The binder covers a varied surface on a bacterial IrrE N-terminal-like domain-containing protein: strands bearing hydrophobic side chains, loops that present a tryptophan and an arginine, and helices that mix charged and nonpolar residues.

Target sequence: MKQPPPIFDADFGVVDMYSNMWDATFARPPSRRGSIFIRIDLEQDERRFALAREMLSALITSKHGRALGLPDLLLPNLRESAEYFARHLLIPEALLDAYRVNGGKKRGFADRFQIPPQIAAVRWAD

The starting binder is a nanobody of 122 residues: QVQLQESGGGLVQAGGSLRLSCAVSGSGVFIYYMDWYRQAPGKQRELVASLSVDGDTEYADSVKGRFTITRDNAKNTVYLQMNSLKPEDTAVYYCHALAVGSPYSVRQYDYWGQGTQVTVSS

A model of the two together, with the target as the first chain:
Amino acid sequence: MKQPPPIFDADFGVVDMYSNMWDATFARPPSRRGSIFIRIDLEQDERRFALAREMLSALITSKHGRALGLPDLLLPNLRESAEYFARHLLIPEALLDAYRVNGGKKRGFADRFQIPPQIAAVRWAD
Amino acid sequence: QVQLQESGGGLVQAGGSLRLSCAVSGSGVFIYYMDWYRQAPGKQRELVASLSVDGDTEYADSVKGRFTITRDNAKNTVYLQMNSLKPEDTAVYYCHALAVGSPYSVRQYDYWGQGTQVTVSS
């Protein structure tokens, strides 16, 4: 693995995208840094989830991810894997447990973690 | 699907100038690089100029300072301004696009134009 504080810093950029086809997508051109393309008109909660979701593509196509065999493991079910990755990146199990222990309710969950309500519902049931 | 159509090639005397155009049409993908390549007889195709969606440019050493890649978003057209042309610039010039589609695939697509001949005479 490269020696950056986060694994994302050296392997991809984030670029505004003018598109209404997708909220985000990812590309890694030959011999260049990967880029996550994020639609410019997303709400902040949507942007957070879309960014986190596309980080999986950056990880699996990086030098380290390829060396670990992640493309073979994850590409067959990329949508499920990327959304699962994003939900757990944004709401780690420990923080969800702490939220519940401190009296947190499902209704307030999306706002507390700044994620889209439909994604929060899925994460709550995980 | 993307289609690329080049124009502006031709015969020019050394020291002269030409502007190549590449009209971009089609939908269903997000283009993140537009490039010009060239191929002289008996040589491999080589990158001449590259323009990212962010506006960053890159040039082959042999054309730096003489060639400029630009984009007109309103016309959906990419240009290669070629100044101070030399006989060694003689080649077929190809417009090239790198694109990506759905976020649930890491597939990348490349599209090529048909090529336009540039001939620089002494």
């Amino acid at each position: 693995m490269k020696q950056p504080p986060p694994i994302f810093d050296a392997d991809f950029g984030v670029v505004d995208m003018y598109s209404n086809m997708w909220d985000a997508t990812f590309a890694r051109p030959p011999s260049r840094r990967g880029s996550i393309f994020i639609r410019i008109d997303l709400e902040q909660d949507e942007r957070r989830f879309a960014l986190a979701r596309e980080m999986l593509s950056a990880l699996i196509t990086s030098k380290h991810g390829r060396a670990l065999g992640l493309p073979d493991l994850l590409l067959p079910n990329l949508r499920e894997s990327a959304e699962y990755f994003a939900r757990h990146l944004l709401i780690p199990e420990a923080l969800l447990d702490a939220y519940r222990v401190n009296g947190g309710k499902k209704r307030g969950f999306a706002d507390r973690f700044q994620i889209p309500p439909q994604i929060a519902a899925v994460r709550w049931a995980d | 699907q993307v289609q690329l159509q080049e124009s502006g090639g031709g015969l020019v005397q050394a020291g002269g100038s030409l502007r190549l155009s590449c009209a971009v049409s089609g939908s269903g993908v997000f283009i993140y690089y537009m490039d010009w390549y060239r191929q002289a007889p008996g040589k491999q195709r080589e990158l001449v100029a590259s323009l990212s969606v962010d506006g960053d440019t890159e040039y082959a050493d042999s054309v730096k300072g003489r060639f400029t890649i630009t984009r007109d978003n309103a016309k959906n057209t990419v240009y290669l301004q070629m100044n101070s042309l030399k006989p060694e610039d003689t080649a077929v010039y190809y417009c090239h696009a790198l694109a990506v589609g759905s976020p649930y695939s890491v597939r990348q697509y490349d599209y090529w134009g048909q090529g336009t001949q540039v001939t620089v005479s002494s």

Numbering runs sequentially along each chain, without an antibody scheme. All structures, and all verdicts on whether a swap helps, harms or preserves binding, are computed rather than measured. Each variant is compared with its parent, the best design so far.

## Variant 1: S105->F

With S105->F, predicted binding goes down. The serine, in the binder's CDR3 loop, only grazes target L78. The phenylalanine variant cannot be placed reliably, so contacts offer no explanation, though the ring may be too bulky here. The starting design remains the parent.

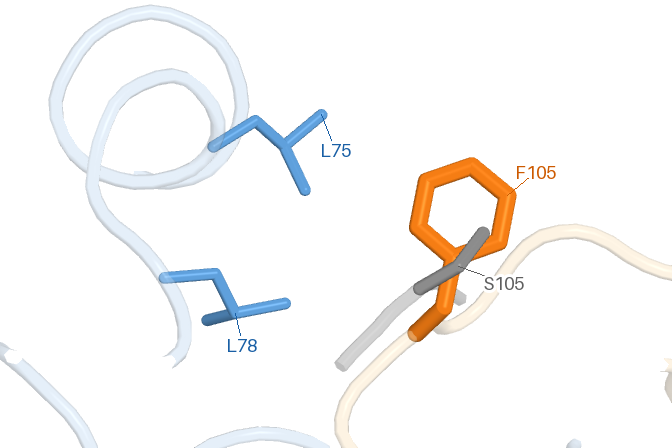
S105->F near target L75 and L78, with the old side chain gray, the new one orange and target residues blue. Only one of the repeated predictions is pictured each time, with dashes for its possible hydrogen bonds; the text follows the consensus of the predictions, so the two can differ.

## Variant 2: L98->D, P103->E

Against the parent, L98->D with P103->E is predicted to bind more strongly. In CDR3, P103 rests on target W22 and T25; E103 keeps the W22 contact and forms a salt bridge with target R53. Binder L98 brushes target P29, whereas D98 has no steady partner in this model. Elsewhere, binder F30 reaches target W22, and binder Y104 gains a hydrogen bond to R53. The new charge pair is a plausible cause, but neither swap is tested alone. Both carry forward.

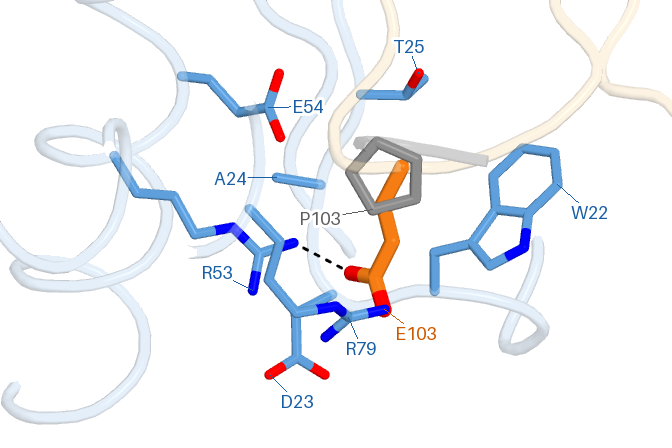
P103->E among target W22, T25 and R53.

## Variant 3: F30->L, E103->R

Put simply, F30->L with E103->R is expected to make the binder stick far less tightly. The parent's F30, in CDR1, nestles against target M17, W22 and F37, while its E103 pairs with target R53. No dependable arrangement emerges for the variant. Losing an aromatic ring and bringing two positive charges together could each hurt. The parent stays.

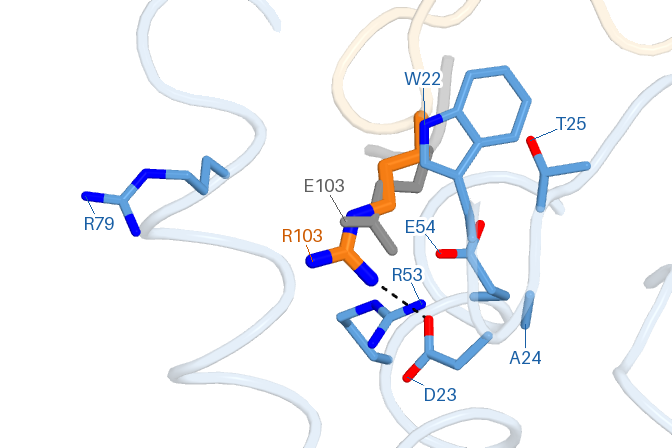
E103->R beside target W22, D23 and R53.

## Variant 4: S52->F

If the binder acquires S52->F, the complex is predicted to be more stable. This CDR2 serine makes no lasting contact, but phenylalanine lies against V15 and F37 on the target's strands. Covering these hydrophobic side chains probably outweighs the loss of binder D54's contact with V15. The swap is kept.

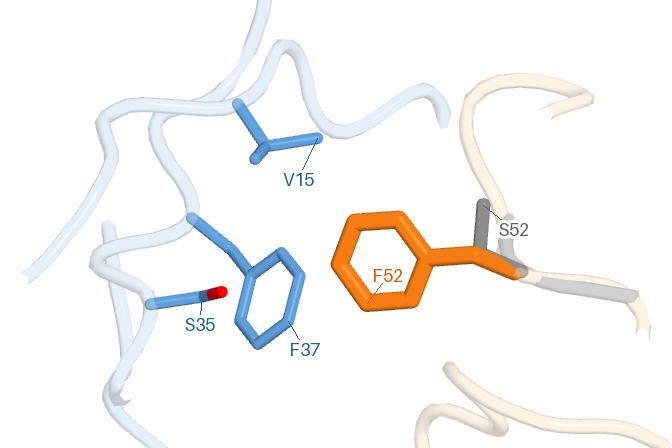
S52->F beside target V15, S35 and F37.

## Variant 5: Y104->W

With Y104->W, computed binding stays about where it is. The binder's tyrosine lies against R53, R79, A82 and E83 in the target's helical region and hydrogen-bonds to R53 and E83. Tryptophan loses those bonds but retains most of the packing, suggesting that a broad aromatic face can suffice. The parent keeps Y104.

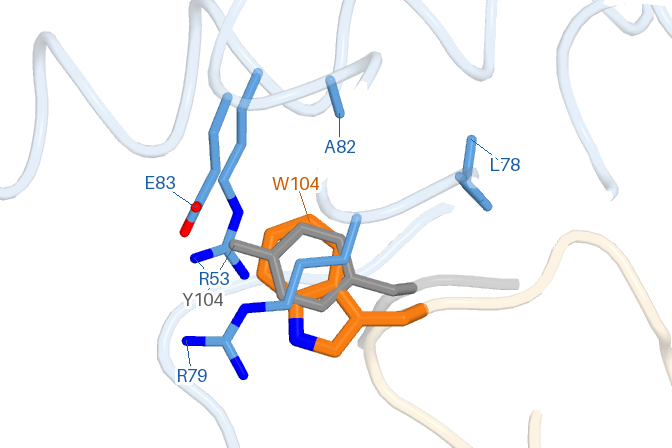
Y104->W among target R53, R79, A82 and E83.

## Variant 6: G101->R, R107->E

G101->R with R107->E, compared with the parent, gives stronger predicted binding. Binder position 101 skims target W22 before and after, and position 107 has no steady target partner either way. The contacts do not explain the gain. Both CDR3 swaps join the parent.

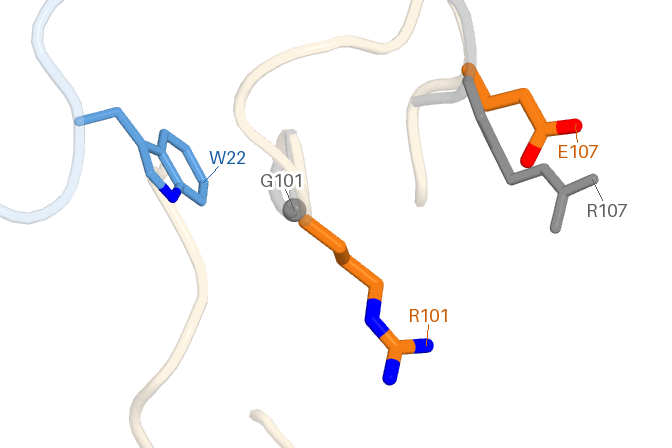
G101->R and R107->E, shown with target W22.

## Variant 7: V29->P, F30->L, E103->R

In short, V29->P, F30->L and E103->R make the modelled grip much looser. Binder P29 gives up a faint touch on target M21, and L30 holds target M17 and F37 but loses W22. Binder R103 finds a salt bridge with target D23, yet sits close to the like charge of R53. Repulsion and thinner hydrophobic packing may both contribute, as in variant 3. None of the swaps is kept.

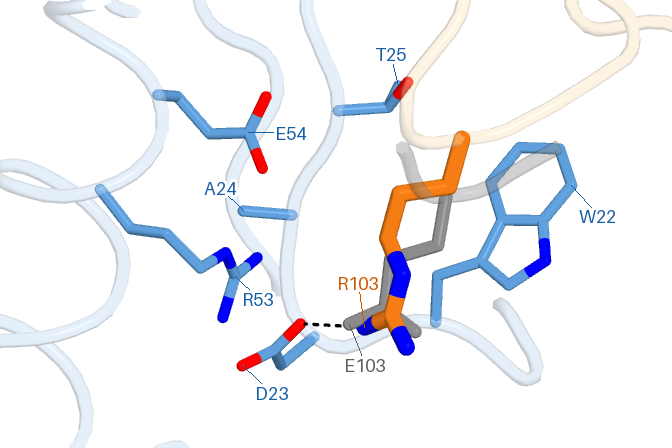
E103->R with target W22, D23, R53 and E54.

## Variant 8: Y32->L, Y104->V, V106->S

Given Y32->L, Y104->V and V106->S, the complex is expected to be far less stable. In the parent, Y32 covers target A27, P29 and F37, Y104 lies along target R53 and R79, and V106 meets target S57, I60, T61 and L75. The variant's placement is uncertain, but shrinking all three side chains presumably removes much of that packing. The parent is unchanged.

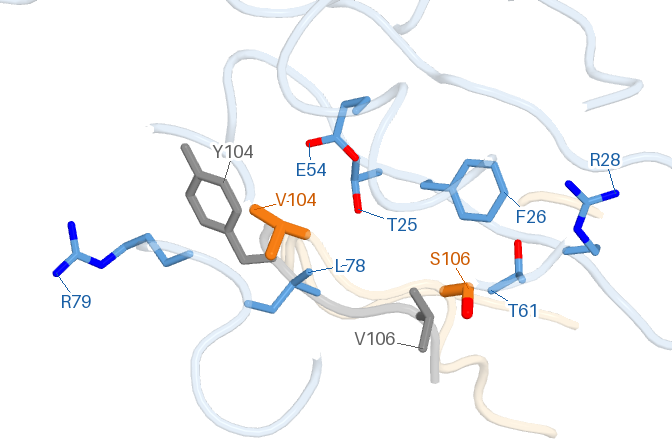
Y104->V and V106->S, laid onto the parent's pose, near target E54, T61, L78 and R79.

## Variant 9: S50->T

With S50->T, predicted binding falls steeply. The CDR2 serine hydrogen-bonds to target R32; threonine, despite keeping a hydroxyl, does not. Binder Y33 also loses R32, while binder F52 leaves target V15 and F37 for that arginine. One extra methyl group appears to upset a closely fitted site. S50 stays.

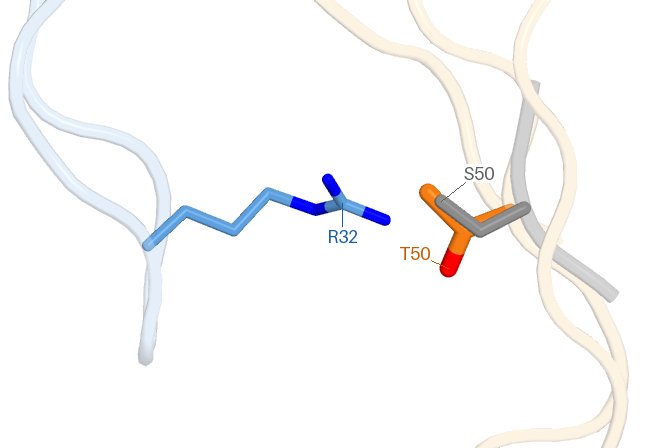
S50->T beside target R32.

## Variant 10: F52->Q

Set against the parent, F52->Q is computed to bind more weakly. Where the ring sits firmly on target V15 and F37, glutamine only brushes them and S35. The bond from binder S50 to target R32 also disappears. Like the original serine, polar glutamine seems a poor cover for this hydrophobic patch. F52 is retained.

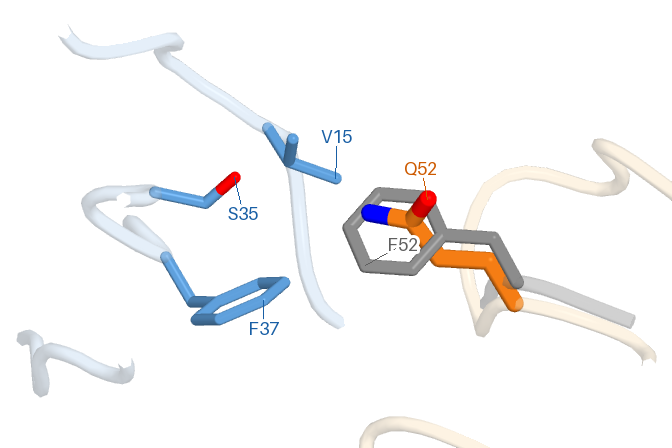
F52->Q near target V15, S35 and F37.

## Variant 11: D98->N, Y104->I, V106->I

Simply put, D98->N, Y104->I and V106->I leave the binder holding far less tightly in the prediction. N98 gives up a negative charge and a slight contact with target P29. I104 still meets the helical surface but cannot hydrogen-bond to target R53 or E83 through its side chain. I106 extends its reach to target P71 and L78, while binder Y33 and S50 lose target R32. Wider contact in one place evidently need not make up for losses elsewhere. The parent stands.

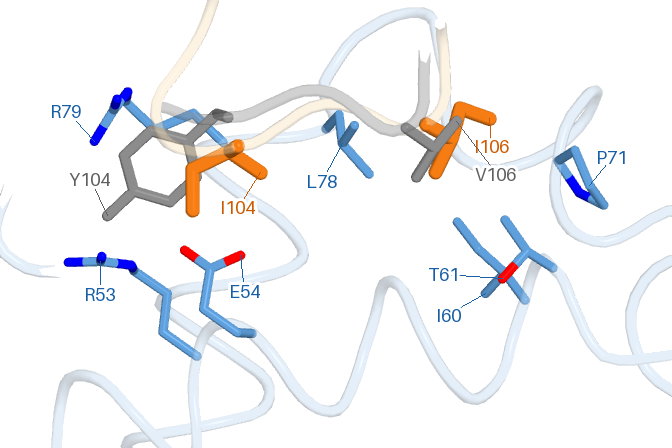
V106->I and Y104->I among target R53, T61, P71, L78 and R79.

## Variant 12: Y33->W, V100->K, Q108->Y

Once the binder takes on Y33->W, V100->K and Q108->Y, the modelled complex is more stable. W33 stays against target R32, though it lets go of P29. K100 keeps valine's contacts with target W22 and T25, adds F26 and A27, and hydrogen-bonds to the F26 backbone, as suits a long chain tipped with an amine. Y108 trades a hydrogen bond to the target R28 backbone for contact with P29 and P30, and prolines often pair well with aromatic rings. The credit cannot be divided, and all three carry forward.

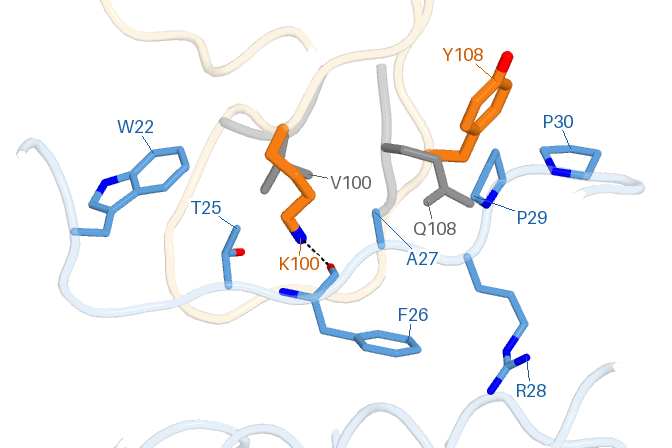
V100->K and Q108->Y along target W22, F26, A27, P29 and P30.

## Variant 13: W33->Q, D54->M

With W33->Q and D54->M, expected binding drops sharply. Q33 replaces ring packing against target R32 with a hydrogen bond. M54 settles on target V15 and D16, where aspartate hardly reaches V15. Meanwhile, binder F52 loses V15, and binder D35 and S50 lose their salt bridge and hydrogen bond to R32. The new contacts may displace more valuable ones. Neither swap is adopted.

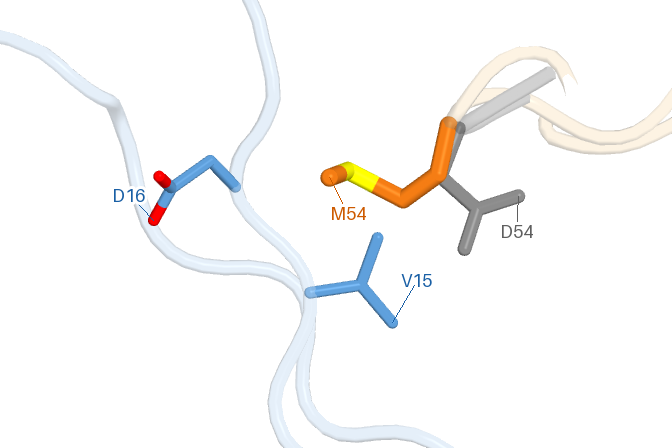
D54->M beside target V15 and D16.

## Variant 14: D35->E, S102->V, Y104->S

Relative to the parent, D35->E, S102->V and Y104->S give far weaker predicted binding. They alter the binder's salt bridge partner for target R32, a residue whose backbone bonds to target T25, and the ring against target R53, R79 and A82. Losing that ring is one reasonable suspect, but there is no trustworthy model of the variant to check. The parent is kept.

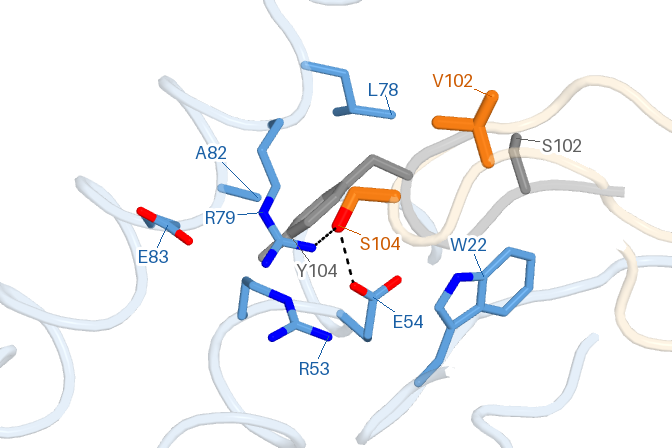
Y104->S and S102->V near target W22, R53, R79 and E83.

## Variant 15: Y108->I

In plain terms, Y108->I is predicted to leave the binder sticking about as before. Tyrosine covers target P29 and P30, whereas isoleucine covers A27 and P29. Nonpolar contact here seems to work with or without a ring. Y108 remains in the parent.

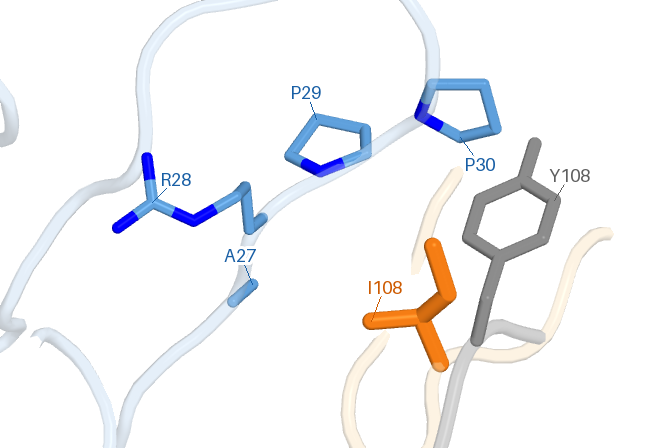
Y108->I beside target A27, P29 and P30.

## Variant 16: F30->P, D35->E

Should the binder acquire F30->P and D35->E, the computed complex becomes much less stable. Proline retains target M17 but loses W22 and F37. Glutamate has aspartate's charge with a longer reach, yet misses the salt bridge to target R32. The whole binder shifts, and its W33 and S50 also lose R32. Either swap could start this disruption, and both are dropped.

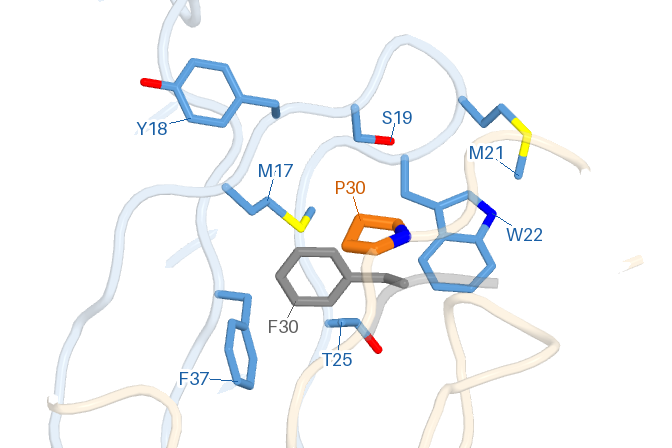
F30->P near target M17, W22 and F37.

## Variant 17: E103->P, Y108->Q

With E103->P and Y108->Q, predicted binding goes down a long way. Both restore starting residues. P103 still touches target W22 but cannot pair with R53, and Q108 leaves the target's prolines for A27 and R28. Binder Y104 loses its hydrogen bond to R53, and binder D98 loses the salt bridge it makes with target R32 in the parent. This fits a useful role for E103 without isolating it. The parent stays.

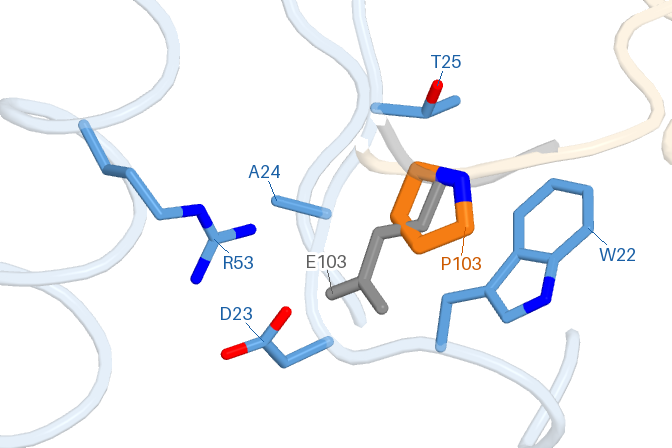
E103->P among target W22, T25 and R53.

## What the target wants

The best design is variant 12, predicted to bind far better than the start through a confidently modelled interface. It carries Y33->W, S52->F, L98->D, V100->K, G101->R, P103->E, R107->E and Q108->Y.

Final sequence: QVQLQESGGGLVQAGGSLRLSCAVSGSGVFIYWMDWYRQAPGKQRELVASLFVDGDTEYADSVKGRFTITRDNAKNTVYLQMNSLKPEDTAVYYCHADAKRSEYSVEYYDYWGQGTQVTVSS

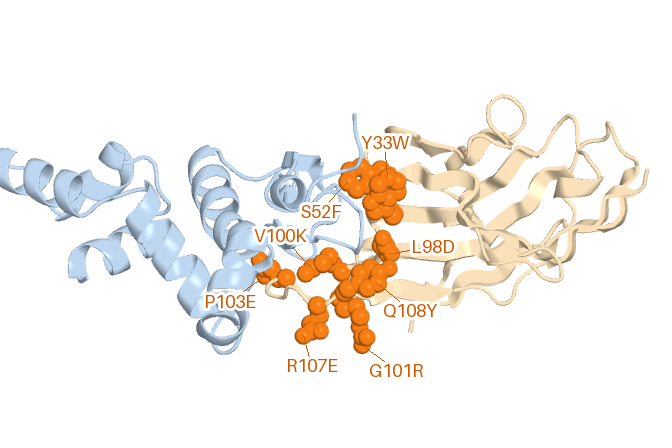
The final complex, with the target pale blue, the binder pale orange and side chains that differ from the start as orange spheres.

The predictions favor aromatic side chains at binder positions 30, 32 and 52, covering the hydrophobic patch around target V15, M17, W22 and F37. Around target R32, they favor a ring at binder position 33, a small serine at 50 and aspartates at 35 and 98. Toward the helices, they favor glutamate at 103 opposite target R53 and tyrosine or tryptophan at 104, with the binder's V106 alongside. Lysine at binder position 100 fits along target T25 to A27, and position 108 accepts tyrosine or isoleucine.

Single swaps argue against phenylalanine at binder position 105, threonine at 50, and serine or glutamine at 52. Combined swaps warn, less specifically, against a positive charge at 103 and smaller, nonaromatic residues at 30 or 104. A recurring sign of weaker predicted binding is a disturbed cluster around target R32, even when new contacts appear elsewhere.